Engineer: An exposed phenylalanine sits among lysines and arginines at this site on our target, large ribosomal subunit protein uL24 from Acidobacteriota.

The target sequence is: MAGVKRSKIKKNDQVEIIAGRDKGKRGRVLEVAPAKGKIKIEGAGMIKRHQRANPQSNRGGGIIEKEAFIDISNVQLIDPQSGKPTRIKYHLESDGSKTRVSATSGDSIEK

The starting 90-residue minibinder is: SEKELRRLLEKIAKEFKKKLKEFKESKDLEERYDILEQMFDLYEEFYEVLTEFASESDDEQEIVELWDEFFKMQKAIVEAQEEVEEEAQQ

The predicted pose of the binder on its target:
Amino acid sequence: MAGVKRSKIKKNDQVEIIAGRDKGKRGRVLEVAPAKGKIKIEGAGMIKRHQRANPQSNRGGGIIEKEAFIDISNVQLIDPQSGKPTRIKYHLESDGSKTRVSATSGDSIEK
Amino acid sequence: SEKELRRLLEKIAKEFKKKLKEFKESKDLEERYDILEQMFDLYEEFYEVLTEFASESDDEQEIVELWDEFFKMQKAIVEAQEEVEEEAQQ
Repeated sequence: MAGVKRSKIKKNDQVEIIAGRDKGKRGRVLEVAPAKGKIKIEGAGMIKRHQRANPQSNRGGGIIEKEAFIDISNVQLIDPQSGKPTRIKYHLESDGSKTRVSATSGDSIEK
Repeated sequence: SEKELRRLLEKIAKEFKKKLKEFKESKDLEERYDILEQMFDLYEEFYEVLTEFASESDDEQEIVELWDEFFKMQKAIVEAQEEVEEEAQQ
């Protein structure tokens, strides 16, 4: 059975790209794909689309950039307290729920 | 309906594969740009329909497989775009 890769990173988290051509860029997670560890990050993972000019539709020619999905292994969550990339751990609350905390600081990532 | 969305996804994927083959066989840069633009349209349509299908279906394995298909389209488009850009600079 193909496994569903669980991700600790959620939509709207701030992340930093730690590998690849976009290394060092930061952005907000726009979407997390349901499986396969892919995410879309605002301003990162851009693909180019060449559009030809079309005077009849009033469309100018040029290059349009759009976010593509990238591998989640290439990103880390930014700890909102320190502003630095961090790994995530779960903290089990007394009511049985889990909250995300920084592996380094122990501080909550949840807002 | 879920059935209609599945049928549409299959149709788009089939047409995308056809256009990718046409792109690979084409030798005319202007024609390659035209085919690539059509591939982008199909890619974006597949994404839109897939996200709607995923909201209506409970079949996790099928959803995963459809996302795999989408990522293959994304890879093909990135590679094709790089080819035409390099070709245009020569």

How do they meet?

Analyst: That phenylalanine, target F69, touches binder Y47, W67, F70 and F71. Acidic side chains on the binder's second helix pair with target R49, R52 and K66, while its third helix reaches target K36 and I47. Every structure and binding effect here is computed, not measured.

Engineer: The opening round swaps E37→D and Q81→I. Binder E37 grazes target R49 and R52, while Q81 meets target K48 and hydrogen-bonds to H50. If built, would this beat the starting design?

Analyst: Most likely, yes, so it becomes the template, our best design so far. D37 forms salt bridges with target R49 and R59, makes backbone hydrogen bonds with R49 and R52, and rests against Q51. I81 only skims target I47 and K48. The shorter acid seems to fit better, though neither swap is tested alone.

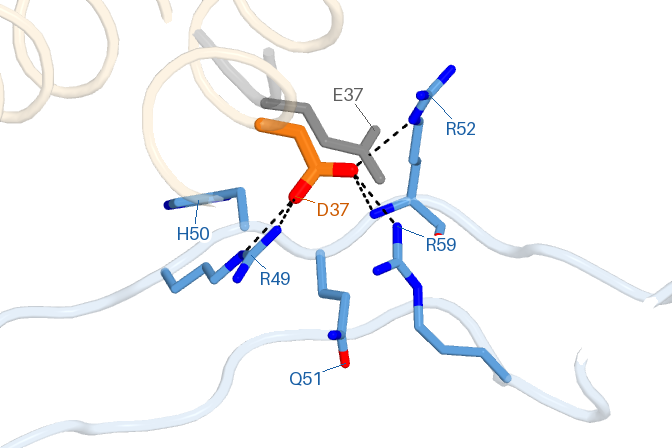
E37→D beside target R49, Q51, R52 and R59, with the old side chain gray, the new one orange and target residues blue. Dashes in these pictures mark polar contacts in a single prediction; the discussion ignores those that don't recur across predictions.

Engineer: Next come Y47→R and Q74→V. Both old residues touch target F69, with Y47 hydrogen-bonding to target E31 and Q74 to the F69 backbone. Is predicted binding tighter or looser than the template's?

Analyst: Far looser, by prediction, and the binder cannot be placed reliably. Valine cannot make a side-chain hydrogen bond, and arginine brings positive charge toward a largely basic surface. Either could hurt.

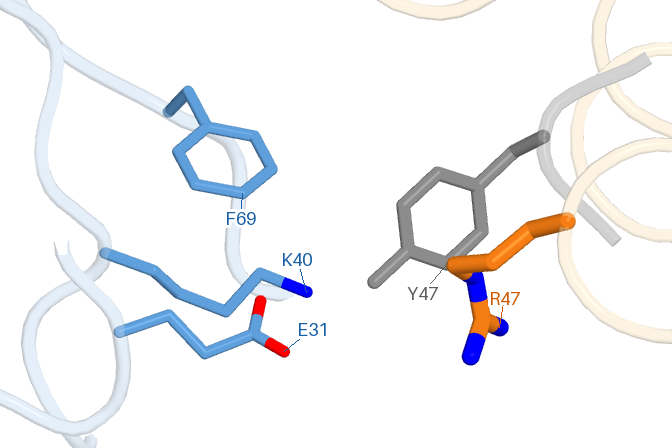
Y47→R near target E31, K40 and F69.

Engineer: Binder Y33 lies against target H50, and V84 has no lasting contact. Are Y33→L and V84→I expected to weaken binding?

Analyst: Yes, it is predicted to be weaker. Neither new residue settles against the target, so losing the ring's contact with H50 may be the cost in this setting.

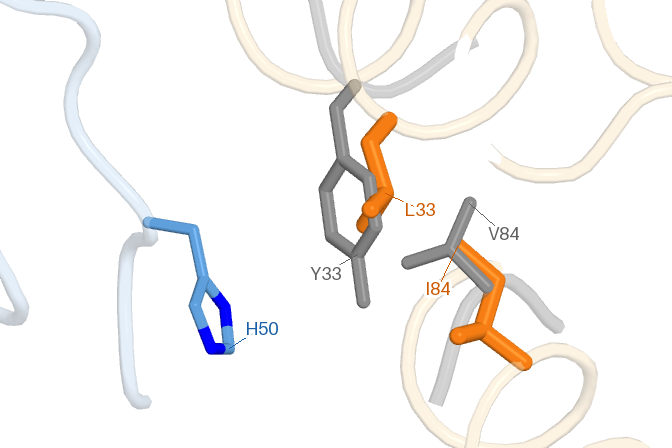
Y33→L and V84→I, shown with target H50.

Engineer: Take D37→V, F40→D and E85→T. D37 holds target R49 and R52, F40 covers target I47 and R49, and E85 brushes target K48 and H50. Would these swaps be expected to raise or lower binding?

Analyst: Lower it sharply, the prediction says. No dependable bound arrangement emerges. Removing both a polar anchor and a hydrophobic contact is a plausible cause.

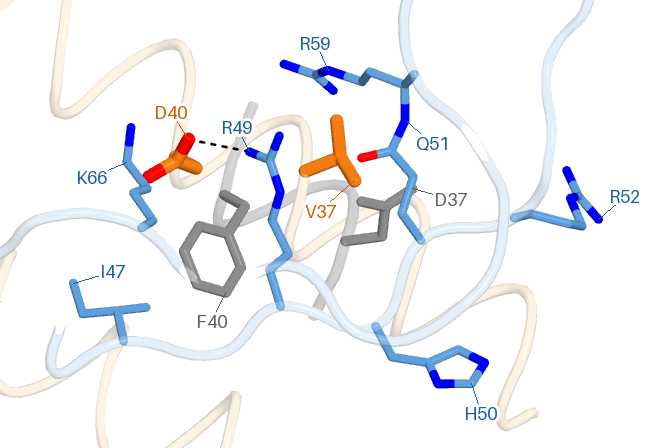
D37→V and F40→D near target I47, R49 and R52.

Engineer: Now Y33→L, Y47→H and V64→I. On the target, Y33 touches H50, Y47 touches E31 and F69, and V64 touches K36. Would this variant outdo the template?

Analyst: Most likely, yes, and all three swaps carry forward. L33 now contacts target H50 and R52, H47 keeps the hydrogen bond to target E31, and I64 spans target A35 and K36. Binder E85 also settles against H50. Leucine at 33 made no steady contact earlier, so its fit seems to depend on the accompanying swaps.

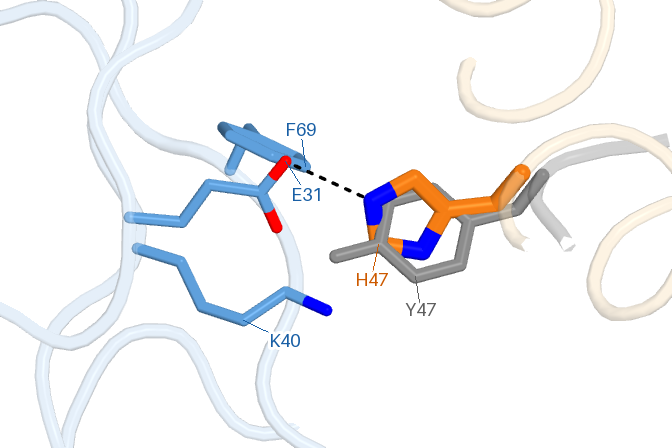
Y47→H near target E31, K40 and F69.

Engineer: What about F40→Q, D68→Q and Q74→W? F40 lies on target I47, R49 and K66, D68 pairs with target K36, and Q74 meets target A68 and F69. Is the modelled result tighter or looser?

Analyst: Much looser in the prediction, with no trustworthy placement. Lost hydrophobic packing, a lost salt bridge and crowding by tryptophan could each contribute.

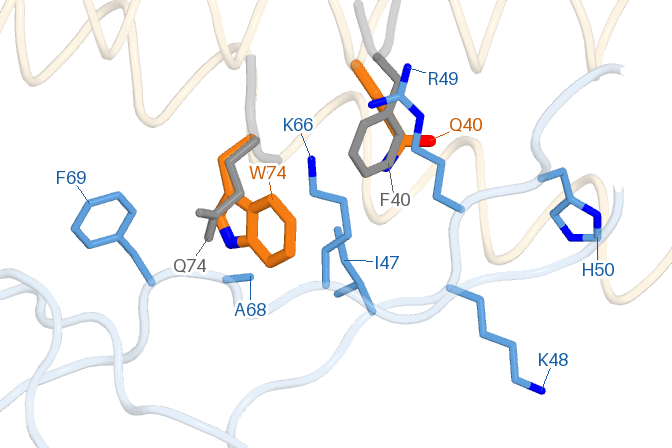
F40→Q and Q74→W near target I47, R49, A68 and F69.

Engineer: Binder D34 forms a salt bridge with target R52, and F40 covers the patch around target I47. Are D34→Y and F40→E predicted to make a weaker binder?

Analyst: Yes, a far weaker one is expected. Y34 leans on R52 without the charge pairing. E40 gains a salt bridge to target R49 but leaves I47 and K66, suggesting that matching charge does not replace the ring's packing.

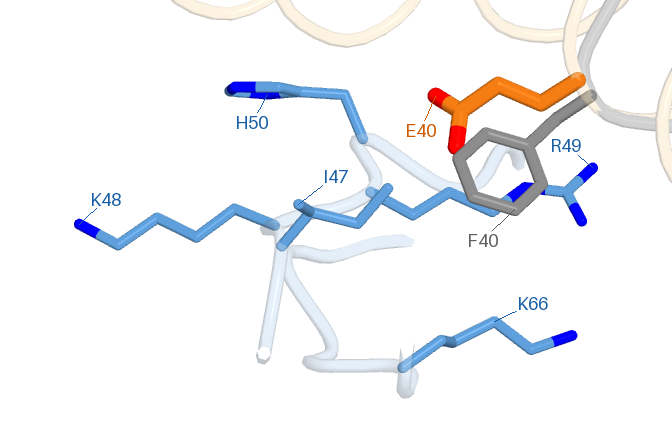
F40→E beside target I47, R49 and K66.

Engineer: This round has D37→E and Q74→L. Both old side chains hydrogen-bond to the target backbone, at R52 and F69 respectively. Is binding expected to rise or fall?

Analyst: It is predicted to fall steeply. E37 only skims target R49, H50 and R52, L74 keeps just target A68, and binder E30 loses its salt bridge to R52. Glutamate keeps aspartate's charge but adds a carbon, so precise reach may matter, although the leucine could share the blame.

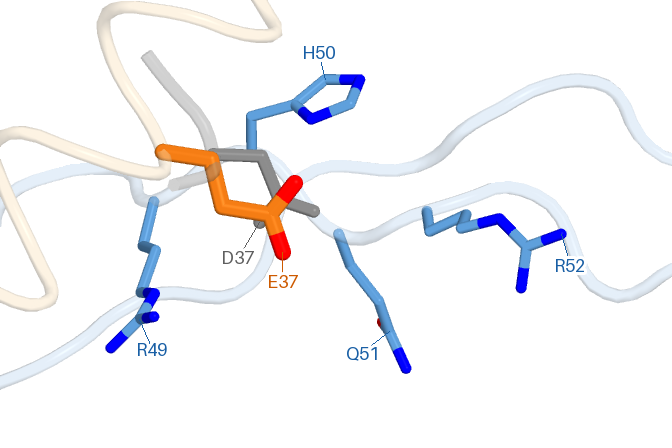
D37→E beside target R49, H50, Q51 and R52.

Engineer: L33→Y and H47→Y restore two tyrosines. L33 touches target H50 and R52, and H47 bonds to target E31. Would that design beat the template?

Analyst: Probably not; it would fall short. Y47 regains target F69, but Y33 touches only H50, and binder E85 loses its hold on that histidine. Since I64 is still present, the earlier gain appears to owe something to L33, H47 or both.

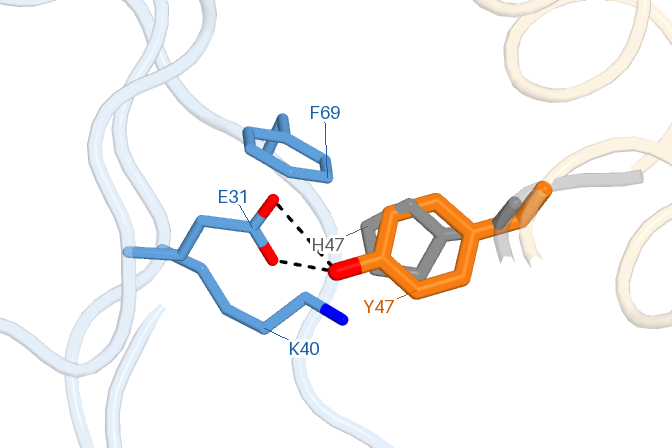
H47→Y near target E31, K40 and F69.

Engineer: Binder D34 pairs with target R52, and E85 hydrogen-bonds to target H50. With D34→L and E85→K, is predicted binding tighter or looser?

Analyst: Looser, as modelled. L34 rests against R52, K85 finds no stable partner, and binder L33 slips off H50 and R52. Giving up two acids probably reduces attraction to this basic stretch.

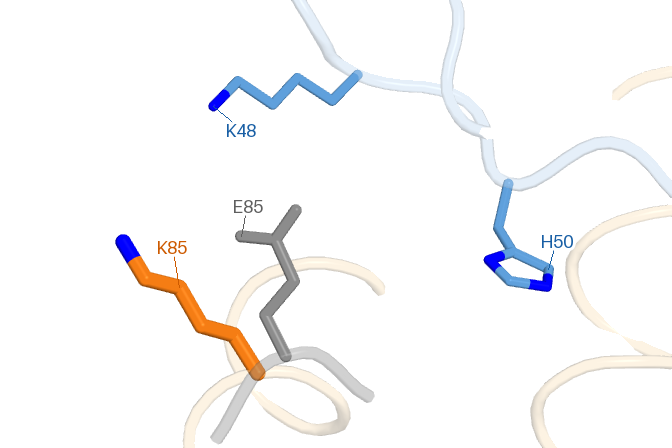
E85→K near target K48 and H50.

Engineer: Consider T51→K, A54→S and E56→I. T51 grazes target E31, while the other two have no regular contact. Are they expected to weaken the binder?

Analyst: No, predicted binding is about unchanged, and the template stays. K51 lies against target E31, S54 brushes target P34, and binder I63 also meets P34. These contacts at the rim apparently add little.

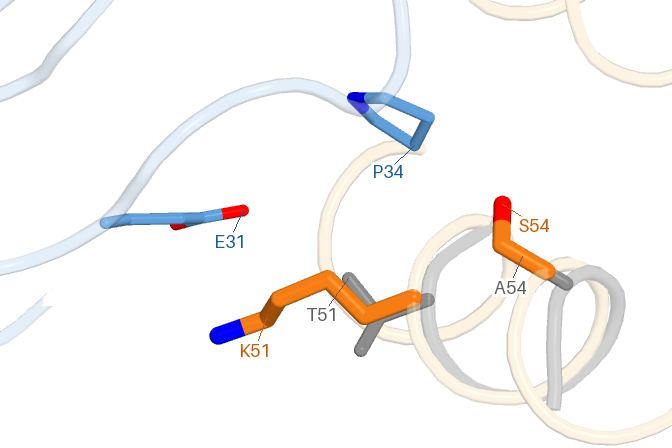
T51→K and A54→S near target E31 and P34.

Engineer: Then Y43→E and W67→E. Y43 has no steady partner, while W67 lies across target A33, P34, K36 and F69. Would computed binding go up or down?

Analyst: Down a long way, most likely. E43 gains a salt bridge to target K66, but E67 hardly reaches A33 and K36. The new charge pair seems unable to repay the loss of tryptophan's broad nonpolar face.

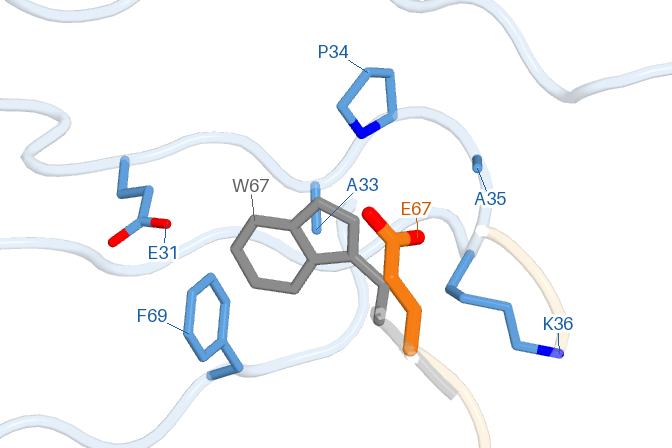
W67→E beside target A33, P34, K36 and F69.

Engineer: Binder E30 pairs with target R52, and I77 just reaches target I47. Would a variant with E30→D and I77→L be predicted to bind better than the template?

Analyst: Probably not; they'd be even, so neither swap is kept. D30 preserves the salt bridge, and L77 loses a marginal contact. Position 30 appears to accept either acid length.

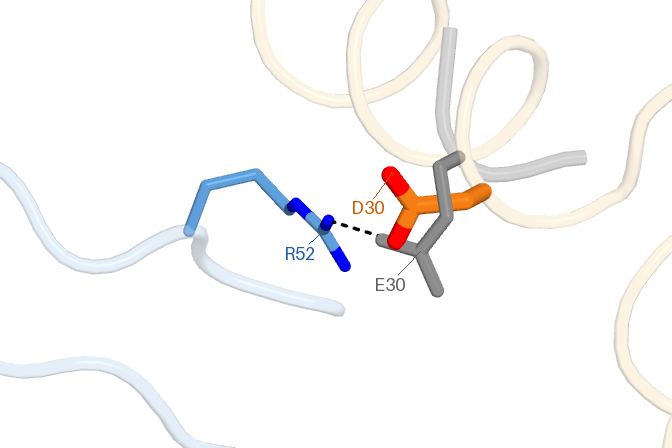
E30→D beside target R52.

Engineer: Suppose we have D37→W and F40→W. D37 grips the target from R49 to R52, and F40 sits on target I47, R49 and K66. Is this expected to be tighter or looser?

Analyst: Far looser is the prediction, and the bound geometry is uncertain. Two bulky rings may not fit here, and the aspartate's charge is gone as well.

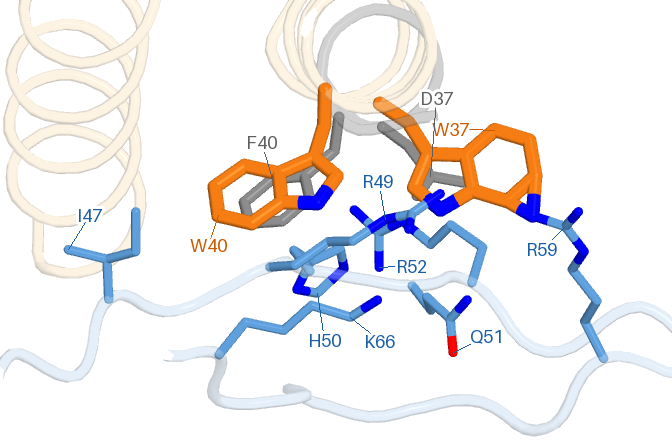
D37→W and F40→W near target I47, R49, R52 and K66.

Engineer: D34→A and E85→L replace the acids that meet target R52 and H50. Is this predicted to be a weaker binder?

Analyst: Yes, computed binding is weaker. A34 scarcely reaches R52, L85 has no persistent contact, and binder D37 loses its hold on R52. The outer acids may help seat the central one.

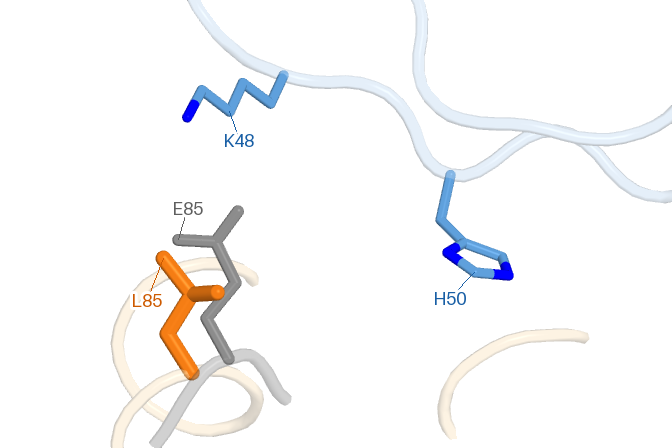
E85→L near target K48 and H50.

Engineer: And L33→Y with F40→K? L33 contacts target H50 and R52, and F40 contacts target I47, R49 and K66. Are the swaps predicted to raise or lower binding?

Analyst: They are expected to lower it greatly, with no convincing docked structure. Lysine would put a positive charge beside R49 and K66. Tyrosine at 33 allows docking in earlier designs, which points toward the lysine without proving it.

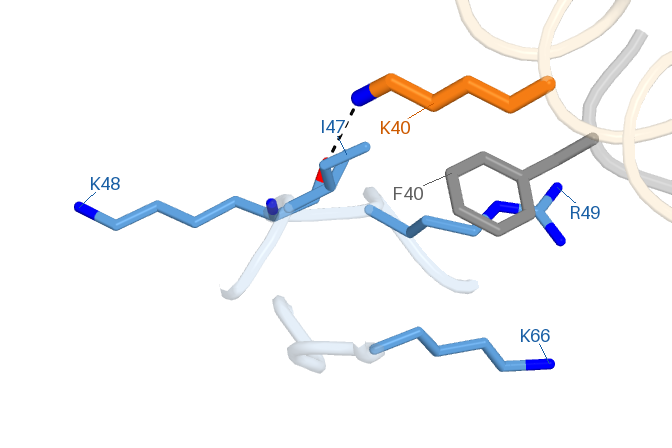
F40→K beside target I47, R49 and K66.

Engineer: Take D37→A, F40→Y and F70→Y. On the target, D37 bonds to R49 and R52, F40 covers I47, R49 and K66, and F70 touches F69. Would this beat the template?

Analyst: Probably not; it would fall far short. Both tyrosines keep the phenylalanines' partners, whereas A37 merely grazes R49. The lost aspartate network is the likeliest explanation, though the added hydroxyls may also cost something.

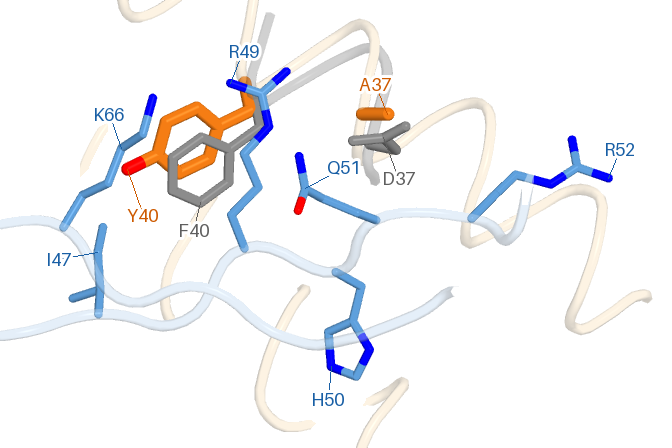
D37→A and F40→Y near target I47, R49, R52 and K66.

Engineer: Which design comes out best overall?

Analyst: The template from round five, carrying Y33→L, E37→D, Y47→H, V64→I and Q81→I. It is predicted to bind far better than the start, with a confidently modelled interface.

Its sequence is: SEKELRRLLEKIAKEFKKKLKEFKESKDLEERLDILDQMFDLYEEFHEVLTEFASESDDEQEIIELWDEFFKMQKAIVEAIEEVEEEAQQ

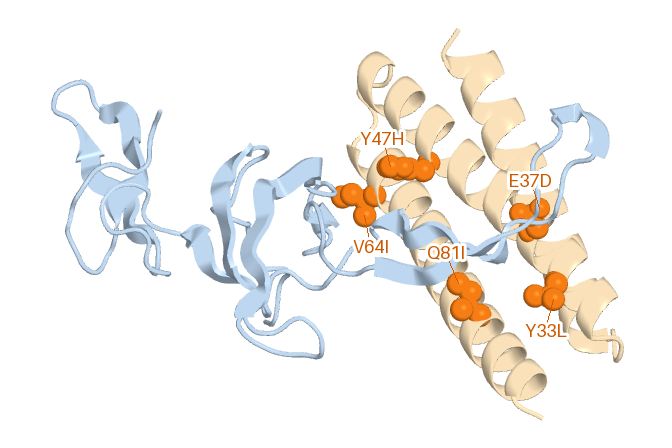
The whole final complex, with the target pale blue, the binder pale orange and side chains that differ from the start as orange spheres.

Engineer: So what does this target want from a binder?

Analyst: The predictions favor acids along the second helix, around an aromatic contact. Binder D37 offers a short acid that reaches both target R49 and the backbone of R52. Binder E30 and D34 pair with R52, while D41 and E44 pair with R49. Among them, binder F40 covers target I47 and lies against R49 and K66. The favored design also combines leucine at 33, against target H50 and R52, with histidine at 47, bonded to target E31.

On the third helix, they favor aromatic W67, F70 and F71 around target F69, with Q74 bonding to its backbone. Isoleucines at 64 and 81 add packing, while binder D68 and E85 meet target K36 and H50.

They disfavor changing the length or charge of D37, putting charged residues at 40 or 67, replacing Q74 with hydrophobic residues, and removing the acids at 34 and 85. Those lessons are inferred from combined swaps, but even on this basic surface, designs that trade aromatic packing for another salt bridge are predicted to bind far less well.